Interviewer: This site on a Pseudomonas DUF2513 domain-containing protein mixes greasy loop side chains with charged ones. How does a binder cover the first kind while accommodating the second?

The target is: MSQTNIERFDEVAAKVLTALYERFPQPIGLDPNIVGMLNEHPEQNSLGERIFSDDWMELDRFIHWTAKWLAEEGYLSERKGTFSSNFTLSATGFKSMKHVNQPEIGSETLGEKIKNASTEGASAVTSKLMDQFLTIGATVLTKTMGLD

The starting minibinder is: MSEKEEEFIVDAASWAYERGKYLEFARLAKKLVNNADPEKAEYYREPAEELLSEINPELVEIFEKLN

A model of the two together, with the target as the first chain:
């Protein structure tokens, strides 16, 4: 039984967003260890190289595709050096993560809901929350660009 | 080398470095030094040498000898 790319995107994006939210505003690099999906610490060879598993490397690539898309769409800020890429939540992404649906009865942010659902492996809930994240972010972007 | 090709190689080199694949990084960075616009050669060479020297000076020697 295999996961669709959209289902995988929701799972990975939730982990990425949670890692960035918890470390906001620090720019961080992203990999399977940092987002808490696969933890590998291979020994270094005599030149200092590390050999990660194929699964780790494949997930790492999907994490980078996910982060790059989120950045292109304005939810993350990418901090580039010549050969490096770190990320933070953009103003849009942070505002979406800080959103509270019904502030009169509770203060739980969307970011807290995403973290909890992702940690518990509640895939359907995580997917709904990711839809909310993207929808709220689109609204924030429209106001930020002065198009409303 | 086109700008799209250059960007692809920069991304691939960055991924190799961040994942501890330093020989692959050295090869990709040398490709940029040799094939990007001449005015960009130092822009790629200097950071590549700095990054490799922090890992193992032998990697800098390998990088310098690559074609």
């Amino acid at each position: 039984m295999s996961q669709t790319n959209i289902e995988r995107f929701d799972e990975v994006a939730a982990k990425v967003l949670t890692a960035l939210y918890e470390r906001f505003p620090q720019p961080i690099g992203l990999d399977p260890n940092i987002v808490g999906m696969l933890n590998e610490h291979p020994e270094q060879n005599s030149l200092g190289e590390r050999i990660f598993s194929d699964d780790w490397m494949e997930l790492d690539r999907f994490i980078h595709w996910t982060a790059k898309w989120l950045a292109e769409e304005g939810y993350l800020s990418e901090r580039k050096g010549t050969f490096s890429s770190n990320f933070t939540l953009s103003a849009t992404g942070f505002k979406s993560m800080k959103h509270v649906n019904q502030p009169e009865i509770g203060s739980e942010t969307l970011g807290e809901k995403i973290k909890n659902a992702s940690t518990e492996g509640a895939s359907a809930v995580t997917s709904k929350l990711m839809d909310q994240f993207l929808t709220i972010g689109a609204t924030v972007l429209t106001k930020t660009m002065g198009l409303d | 080398m086109s700008e799209k090709e250059e960007e692809f190689i920069v991304d691939a080199a960055s991924w190799a470095y961040e994942r501890g694949k330093y020989l692959e990084f050295a090869r990709l960075a040398k490709k940029l030094v040799n094939n990007a616009d001449p005015e960009k050669a130092e822009y790629y060479r200097e950071p590549a040498e700095e990054l490799l020297s922090e890992i193992n000076p032998e990697l800098v020697e390998i990088f310098e000898k690559l074609n």

Designer: Every structure and binding effect here is inferred by computation, not observed. Replacements carry forward only when they improve on the baseline, the best design so far. Residues are the binder's unless I assign them to the target.

Interviewer: In the binder, W15 rests against target R61 and H64, and L23 against target L47 and E49. How should W15I+L23G rank?

Designer: Far below the baseline in predicted binding, with no reliable placement. Both side chains shrink, probably sacrificing packing, and glycine may loosen helix 2.

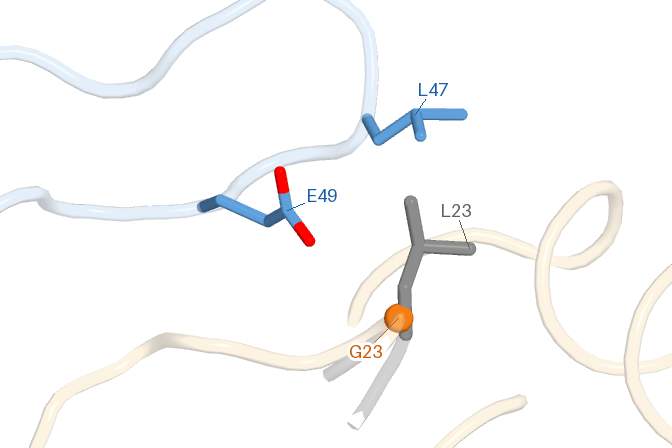
L23G beside target L47 and E49, with the old side chain gray, the new orange and target residues blue. In every panel, a dashed line is a polar contact in that particular model; the text counts only contacts that most of the models share.

Interviewer: Binder E58 touches target L47. Does W15Y+E58K leave affinity intact?

Designer: Yes, predicted affinity holds, so the baseline stays. Y15 shifts to target M57, while K58 still meets target L47, suggesting that contact tolerates either charge.

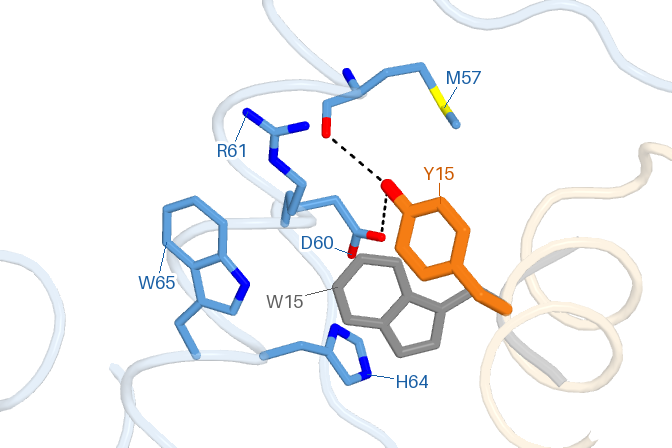
W15Y near target M57, D60, R61 and H64.

Interviewer: K21 grazes target E49 and M57, and L59 lies against target L47. Is K21R+L59Y likely to gain or lose affinity?

Designer: Likely to lose a great deal, and no dependable complex emerges. Arginine preserves the charge, so I suspect tyrosine crowds target L47, though neither replacement is isolated.

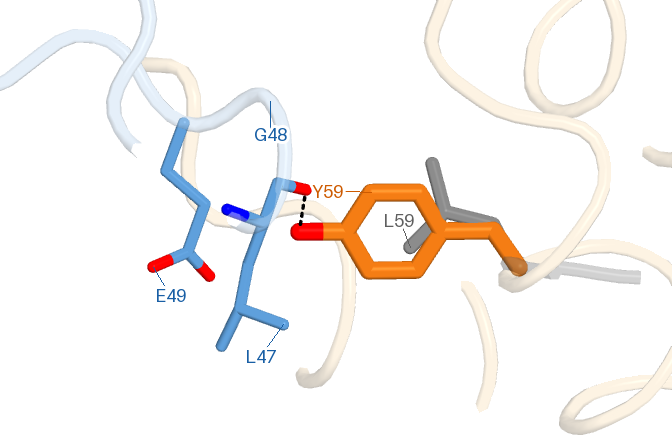
L59Y beside target L47, G48 and E49.

Interviewer: R19 touches target M57 and forms a salt bridge with target D60, while L51 contacts target F83. R19L+L51F would impair recognition. True?

Designer: True, predicted recognition suffers badly, and the placement is uncertain. Leucine cannot form that salt bridge, and phenylalanine may crowd target F83.

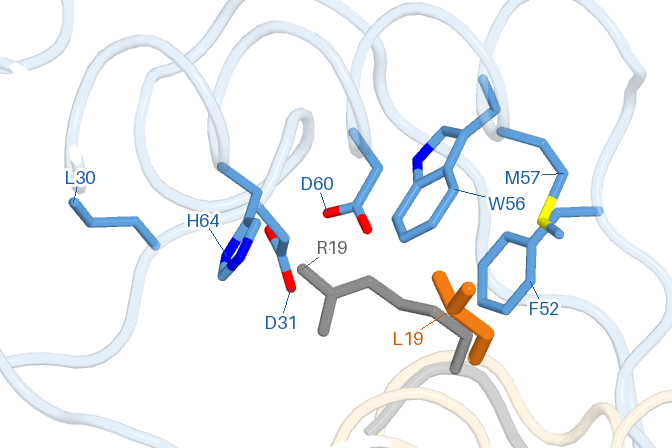
R19L near target W56, M57 and D60.

Interviewer: Y22 lies along target G48 and E49, and I55 brushes target L47 and G48. Should Y22E+I55Y strengthen or weaken binding?

Designer: It is predicted to weaken it greatly, with no convincing fit. Glutamate may repel target E49, and Y55 may be too bulky.

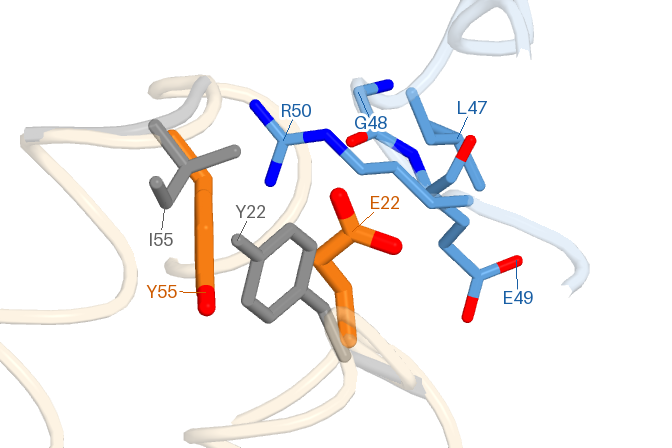
Y22E+I55Y overlaid on the earlier pose, beside target L47 through R50.

Interviewer: Return to W15, against target R61 and H64, and the lightly engaged loop residue K21. Where does W15Y+K21Q rank?

Designer: Above the baseline in predicted binding, so both carry forward. Y15 retains those contacts and hydrogen-bonds to target D60, Q21 bonds to target R50's backbone, and D11 gains a salt bridge with target K80. Better polar pairing probably helps. Since W15Y+E58K is neutral, tyrosine alone cannot claim the credit.

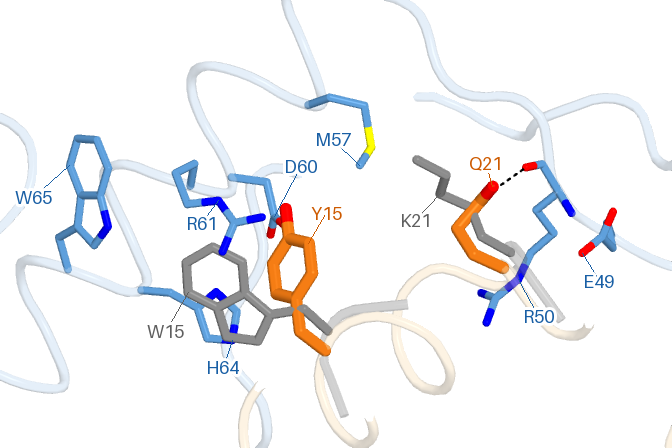
W15Y+K21Q with target R50, D60, R61 and H64.

Interviewer: A29 meets target F83, and E58 meets target L47. Does A29F+E58V preserve affinity?

Designer: No, predicted affinity drops. V58 keeps its contact, but F29 finds no stable partner. Target F83 trades A13 and L32 for Y17 and E18, suggesting the added ring displaces it from its pocket.

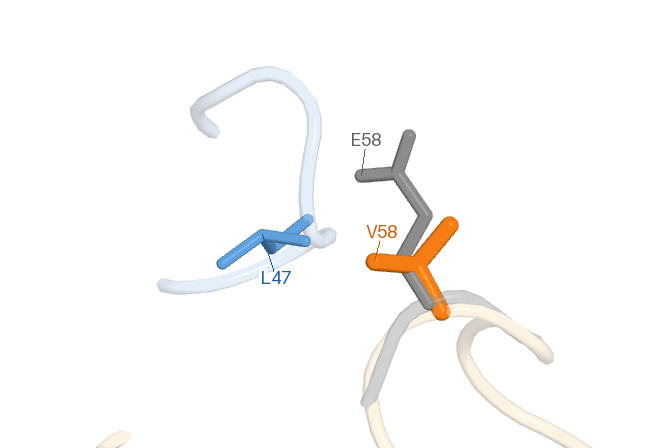
E58V beside target L47, with the old binder overlaid on the new pose.

Interviewer: Y43 leans on target T82, while N56 skims target S46 and L47. Would Y43H+N56F gain or lose affinity?

Designer: It is likely to lose heavily. F56 reaches target L47, but E58 loses it, H43 scarcely reaches target T82, and Y15 leaves target H64. The new greasy contact apparently cannot repay that disruption.

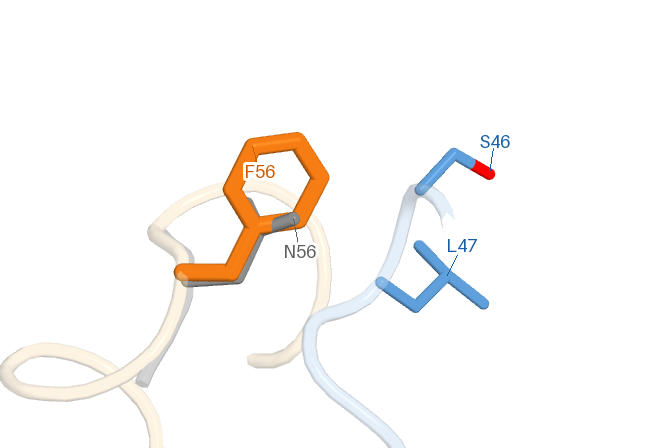
N56F beside target S46 and L47.

Interviewer: Y15 engages target D60, R61 and H64, and A48 just reaches target F83. Is it true that Y15H+A48V would impair recognition?

Designer: Not true; predicted recognition stays steady, and the baseline stands. H15 hydrogen-bonds to target D60 and H64, and V48 presses against target F83. Losses, including D11's salt bridge, may offset those gains.

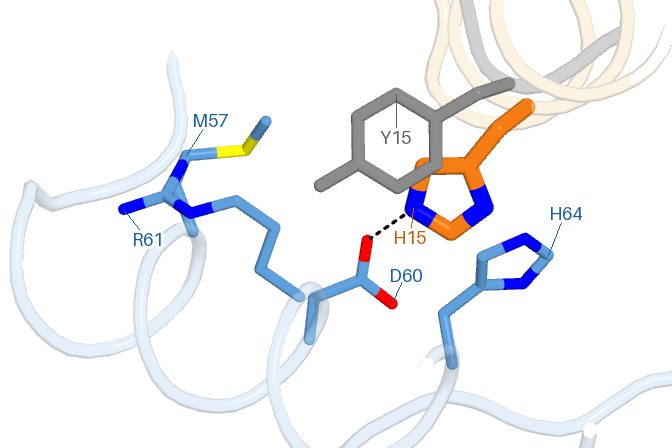
Y15H near target M57, D60, R61 and H64.

Interviewer: L32 contacts target F83, and N56 sits lightly by target S46 and L47. Does L32Y+N56Y strengthen or weaken binding?

Designer: Predicted binding weakens sharply, leaving no trustworthy arrangement. Either site may lack room for tyrosine.

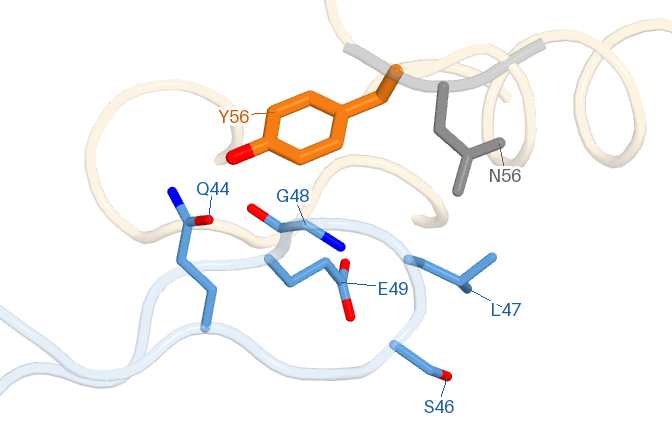
N56Y overlaid on the earlier pose, near target S46 and L47.

Interviewer: L23 touches target L47 and E49, its backbone bonding to the latter, and F25 touches target F83. How does L23R+F25L rank?

Designer: Below the baseline, by prediction. R23 keeps those contacts and adds a salt bridge with target E49, but L25, A13 and S14 all lose target F83. That lost packing probably outweighs the charge pair.

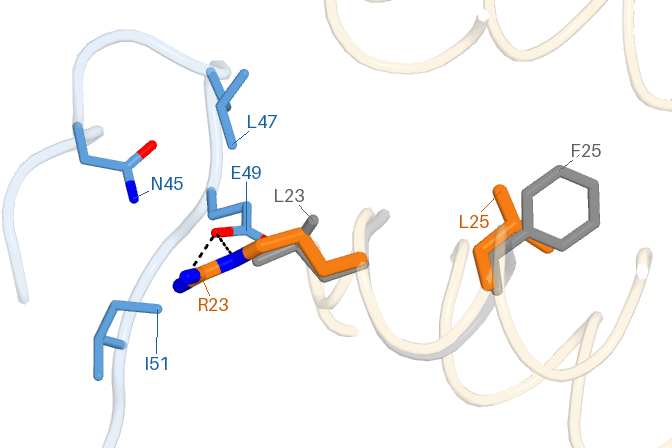
L23R+F25L near target L47 and E49, with the old binder overlaid on the new pose.

Interviewer: A13 and S14 both adjoin target F83. Does affinity survive A13E+S14F intact?

Designer: No, computed affinity falls. F14 spreads across target T82, F83 and S84, but E13 has no lasting contact, and F25 and L32 lose target F83. Charge or bulk may distort the pocket.

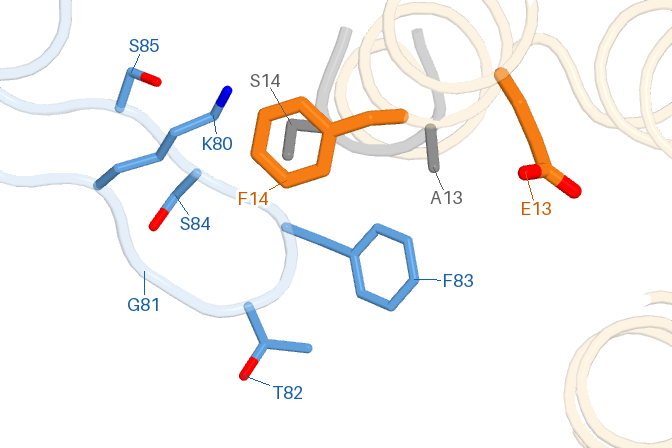
A13E+S14F beside target T82, F83 and S84.

Interviewer: A48 grazes target F83, and L59 sits against target L47. Is a gain or loss likely for A48Y+L59G?

Designer: A large predicted affinity loss, without a credible complex. Tyrosine could overfill one site, while glycine strips packing from the other and may destabilize helix 4.

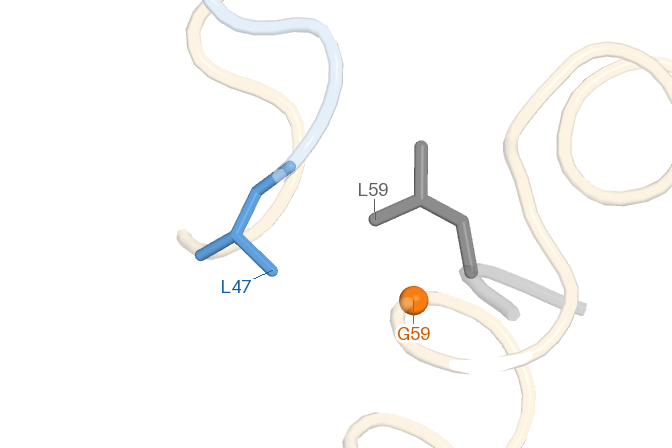
L59G beside target L47.

Interviewer: Q21 bonds to target R50's backbone, and Y43 covers target T82. Q21G+Y43I would impair recognition. True?

Designer: True, severely, in the prediction, and the binder has no settled position. Glycine removes the bonding side chain and may slacken the loop, while isoleucine may lack tyrosine's reach.

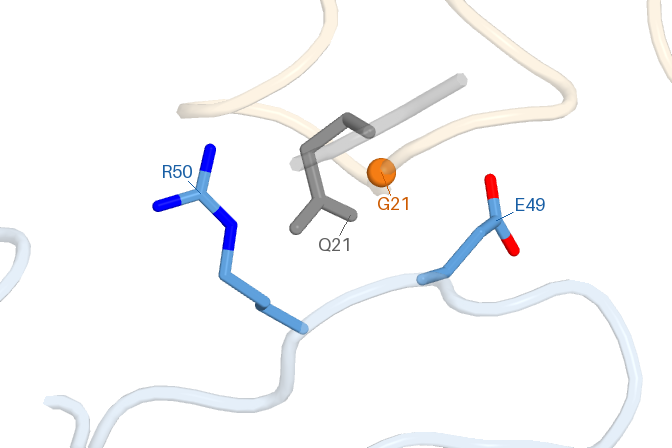
Q21G overlaid on the earlier pose, beside target E49 and R50.

Interviewer: V10 brushes target T82, and F25 meets target F83. Should V10P+F25N bind more strongly or weakly?

Designer: Far more weakly, as modelled. Neither new residue holds a contact, the binder shifts, and D11's salt bridge disappears. Proline probably disturbs helix 1, and asparagine is a poor substitute for an aromatic ring.

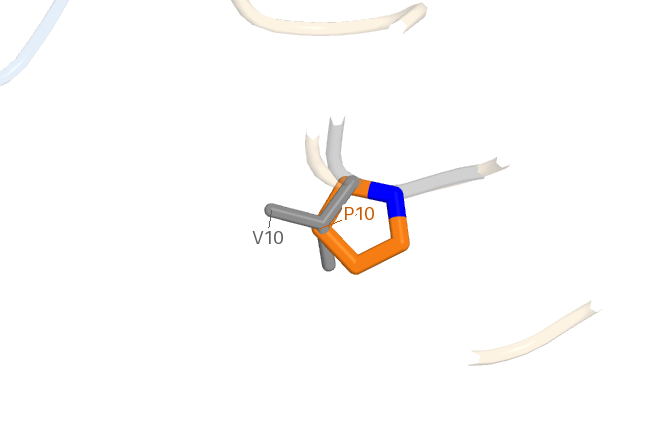
V10P, with the old binder overlaid on the new pose.

Interviewer: G20 bonds backbone to backbone with target R50, and Y22 engages target G48, E49 and R50. Where does G20A+Y22F rank?

Designer: Far below the baseline in predicted binding, with its placement unresolved. The loop may need a backbone shape that favors glycine, and losing tyrosine's hydroxyl may cost a bond to target R50.

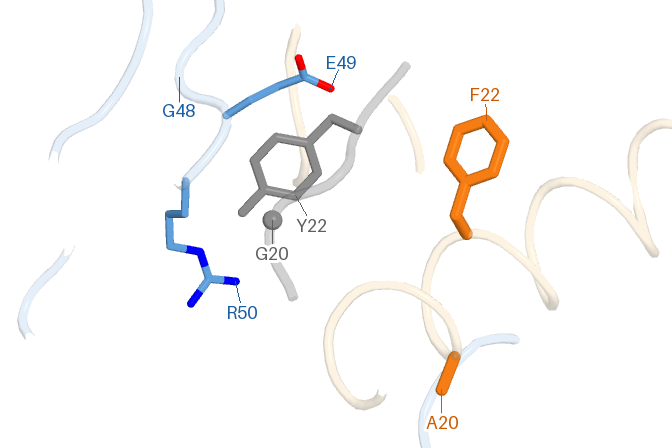
G20A+Y22F overlaid on the earlier pose, beside target G48, E49 and R50.

Interviewer: S14 touches target F83, and P47 touches target T82 and F83. Does S14T+P47S leave affinity intact?

Designer: Predicted affinity actually increases, so both join the baseline. T14 contacts target F83 and S84, while S47 retains target F83. Threonine's extra methyl may improve the fit, and removing proline may relax helix 3, but their contributions are not separated.

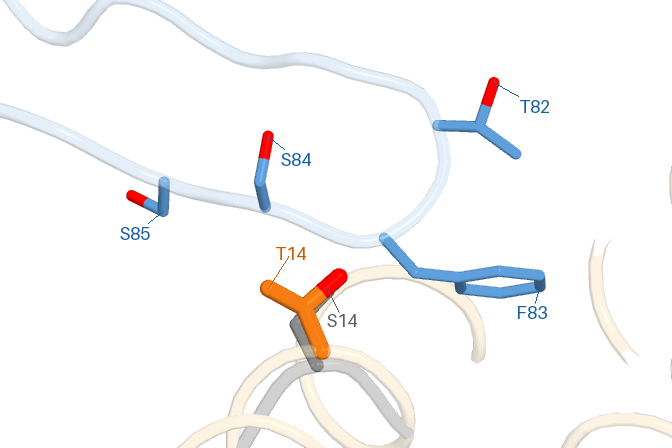
S14T beside target T82 through S85.

Interviewer: D11 now forms salt bridges with target K68 and K80, and G20 bonds to target R50. Would D11Q+G20K gain or lose affinity?

Designer: It is expected to lose a lot. K20 keeps the backbone bond and leans on target R50, but Q11 only skims target K80, E18 loses target R50 and S84, and Y15 loses target H64. Lost charge pairing and loop strain could both contribute.

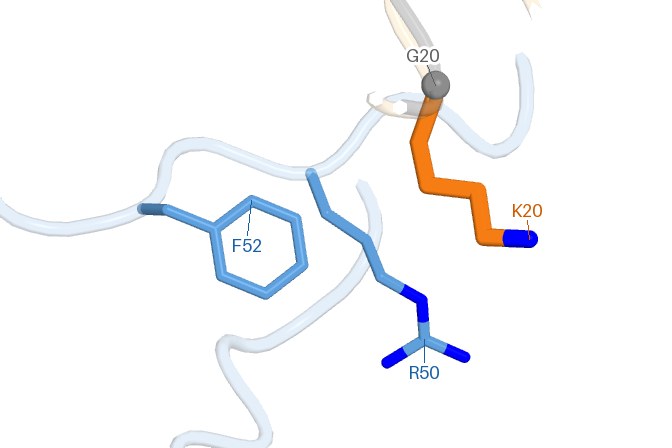
G20K beside target R50 and F52.

Interviewer: Which design comes out best?

Designer: The one carrying S14T+W15Y+K21Q+P47S, whose predicted binding is far better than the start's, with a confidently modelled interface.

Its sequence is: MSEKEEEFIVDAATYAYERGQYLEFARLAKKLVNNADPEKAEYYRESAEELLSEINPELVEIFEKLN

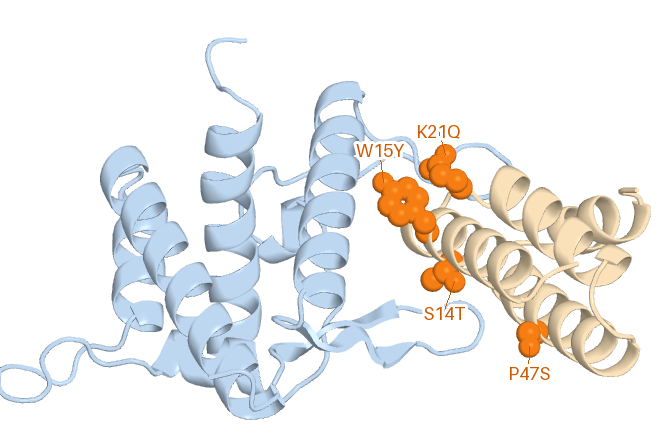
The final complex, with the target pale blue, the binder pale orange and changed side chains as orange spheres.

Interviewer: What does this target want from a binder?

Designer: The predictions favor snug packing around two target side chains. Target F83 is surrounded by small A13, T14 and S47 and hydrophobic F25, L32 and L51, with Y43 and Y44 covering neighboring target T82. Target L47 meets aliphatic L23, L59 and I62, with polar N56 bonding to the nearby backbone.

Around those patches, they favor matched polar groups: acidic D11 facing target K68 and K80, and basic R19 plus a hydrogen-bonding ring at binder position 15 facing target D60. Glycine at 20, glutamine at 21 and tyrosine at 22 suit the target loop around E49 and R50.

Because replacements come in pairs, individual preferences remain inferences. Still, the predictions argue against forcing extra rings into either patch, putting glycine or proline into helices, removing salt bridges, or gaining one contact at the expense of the pocket around target F83.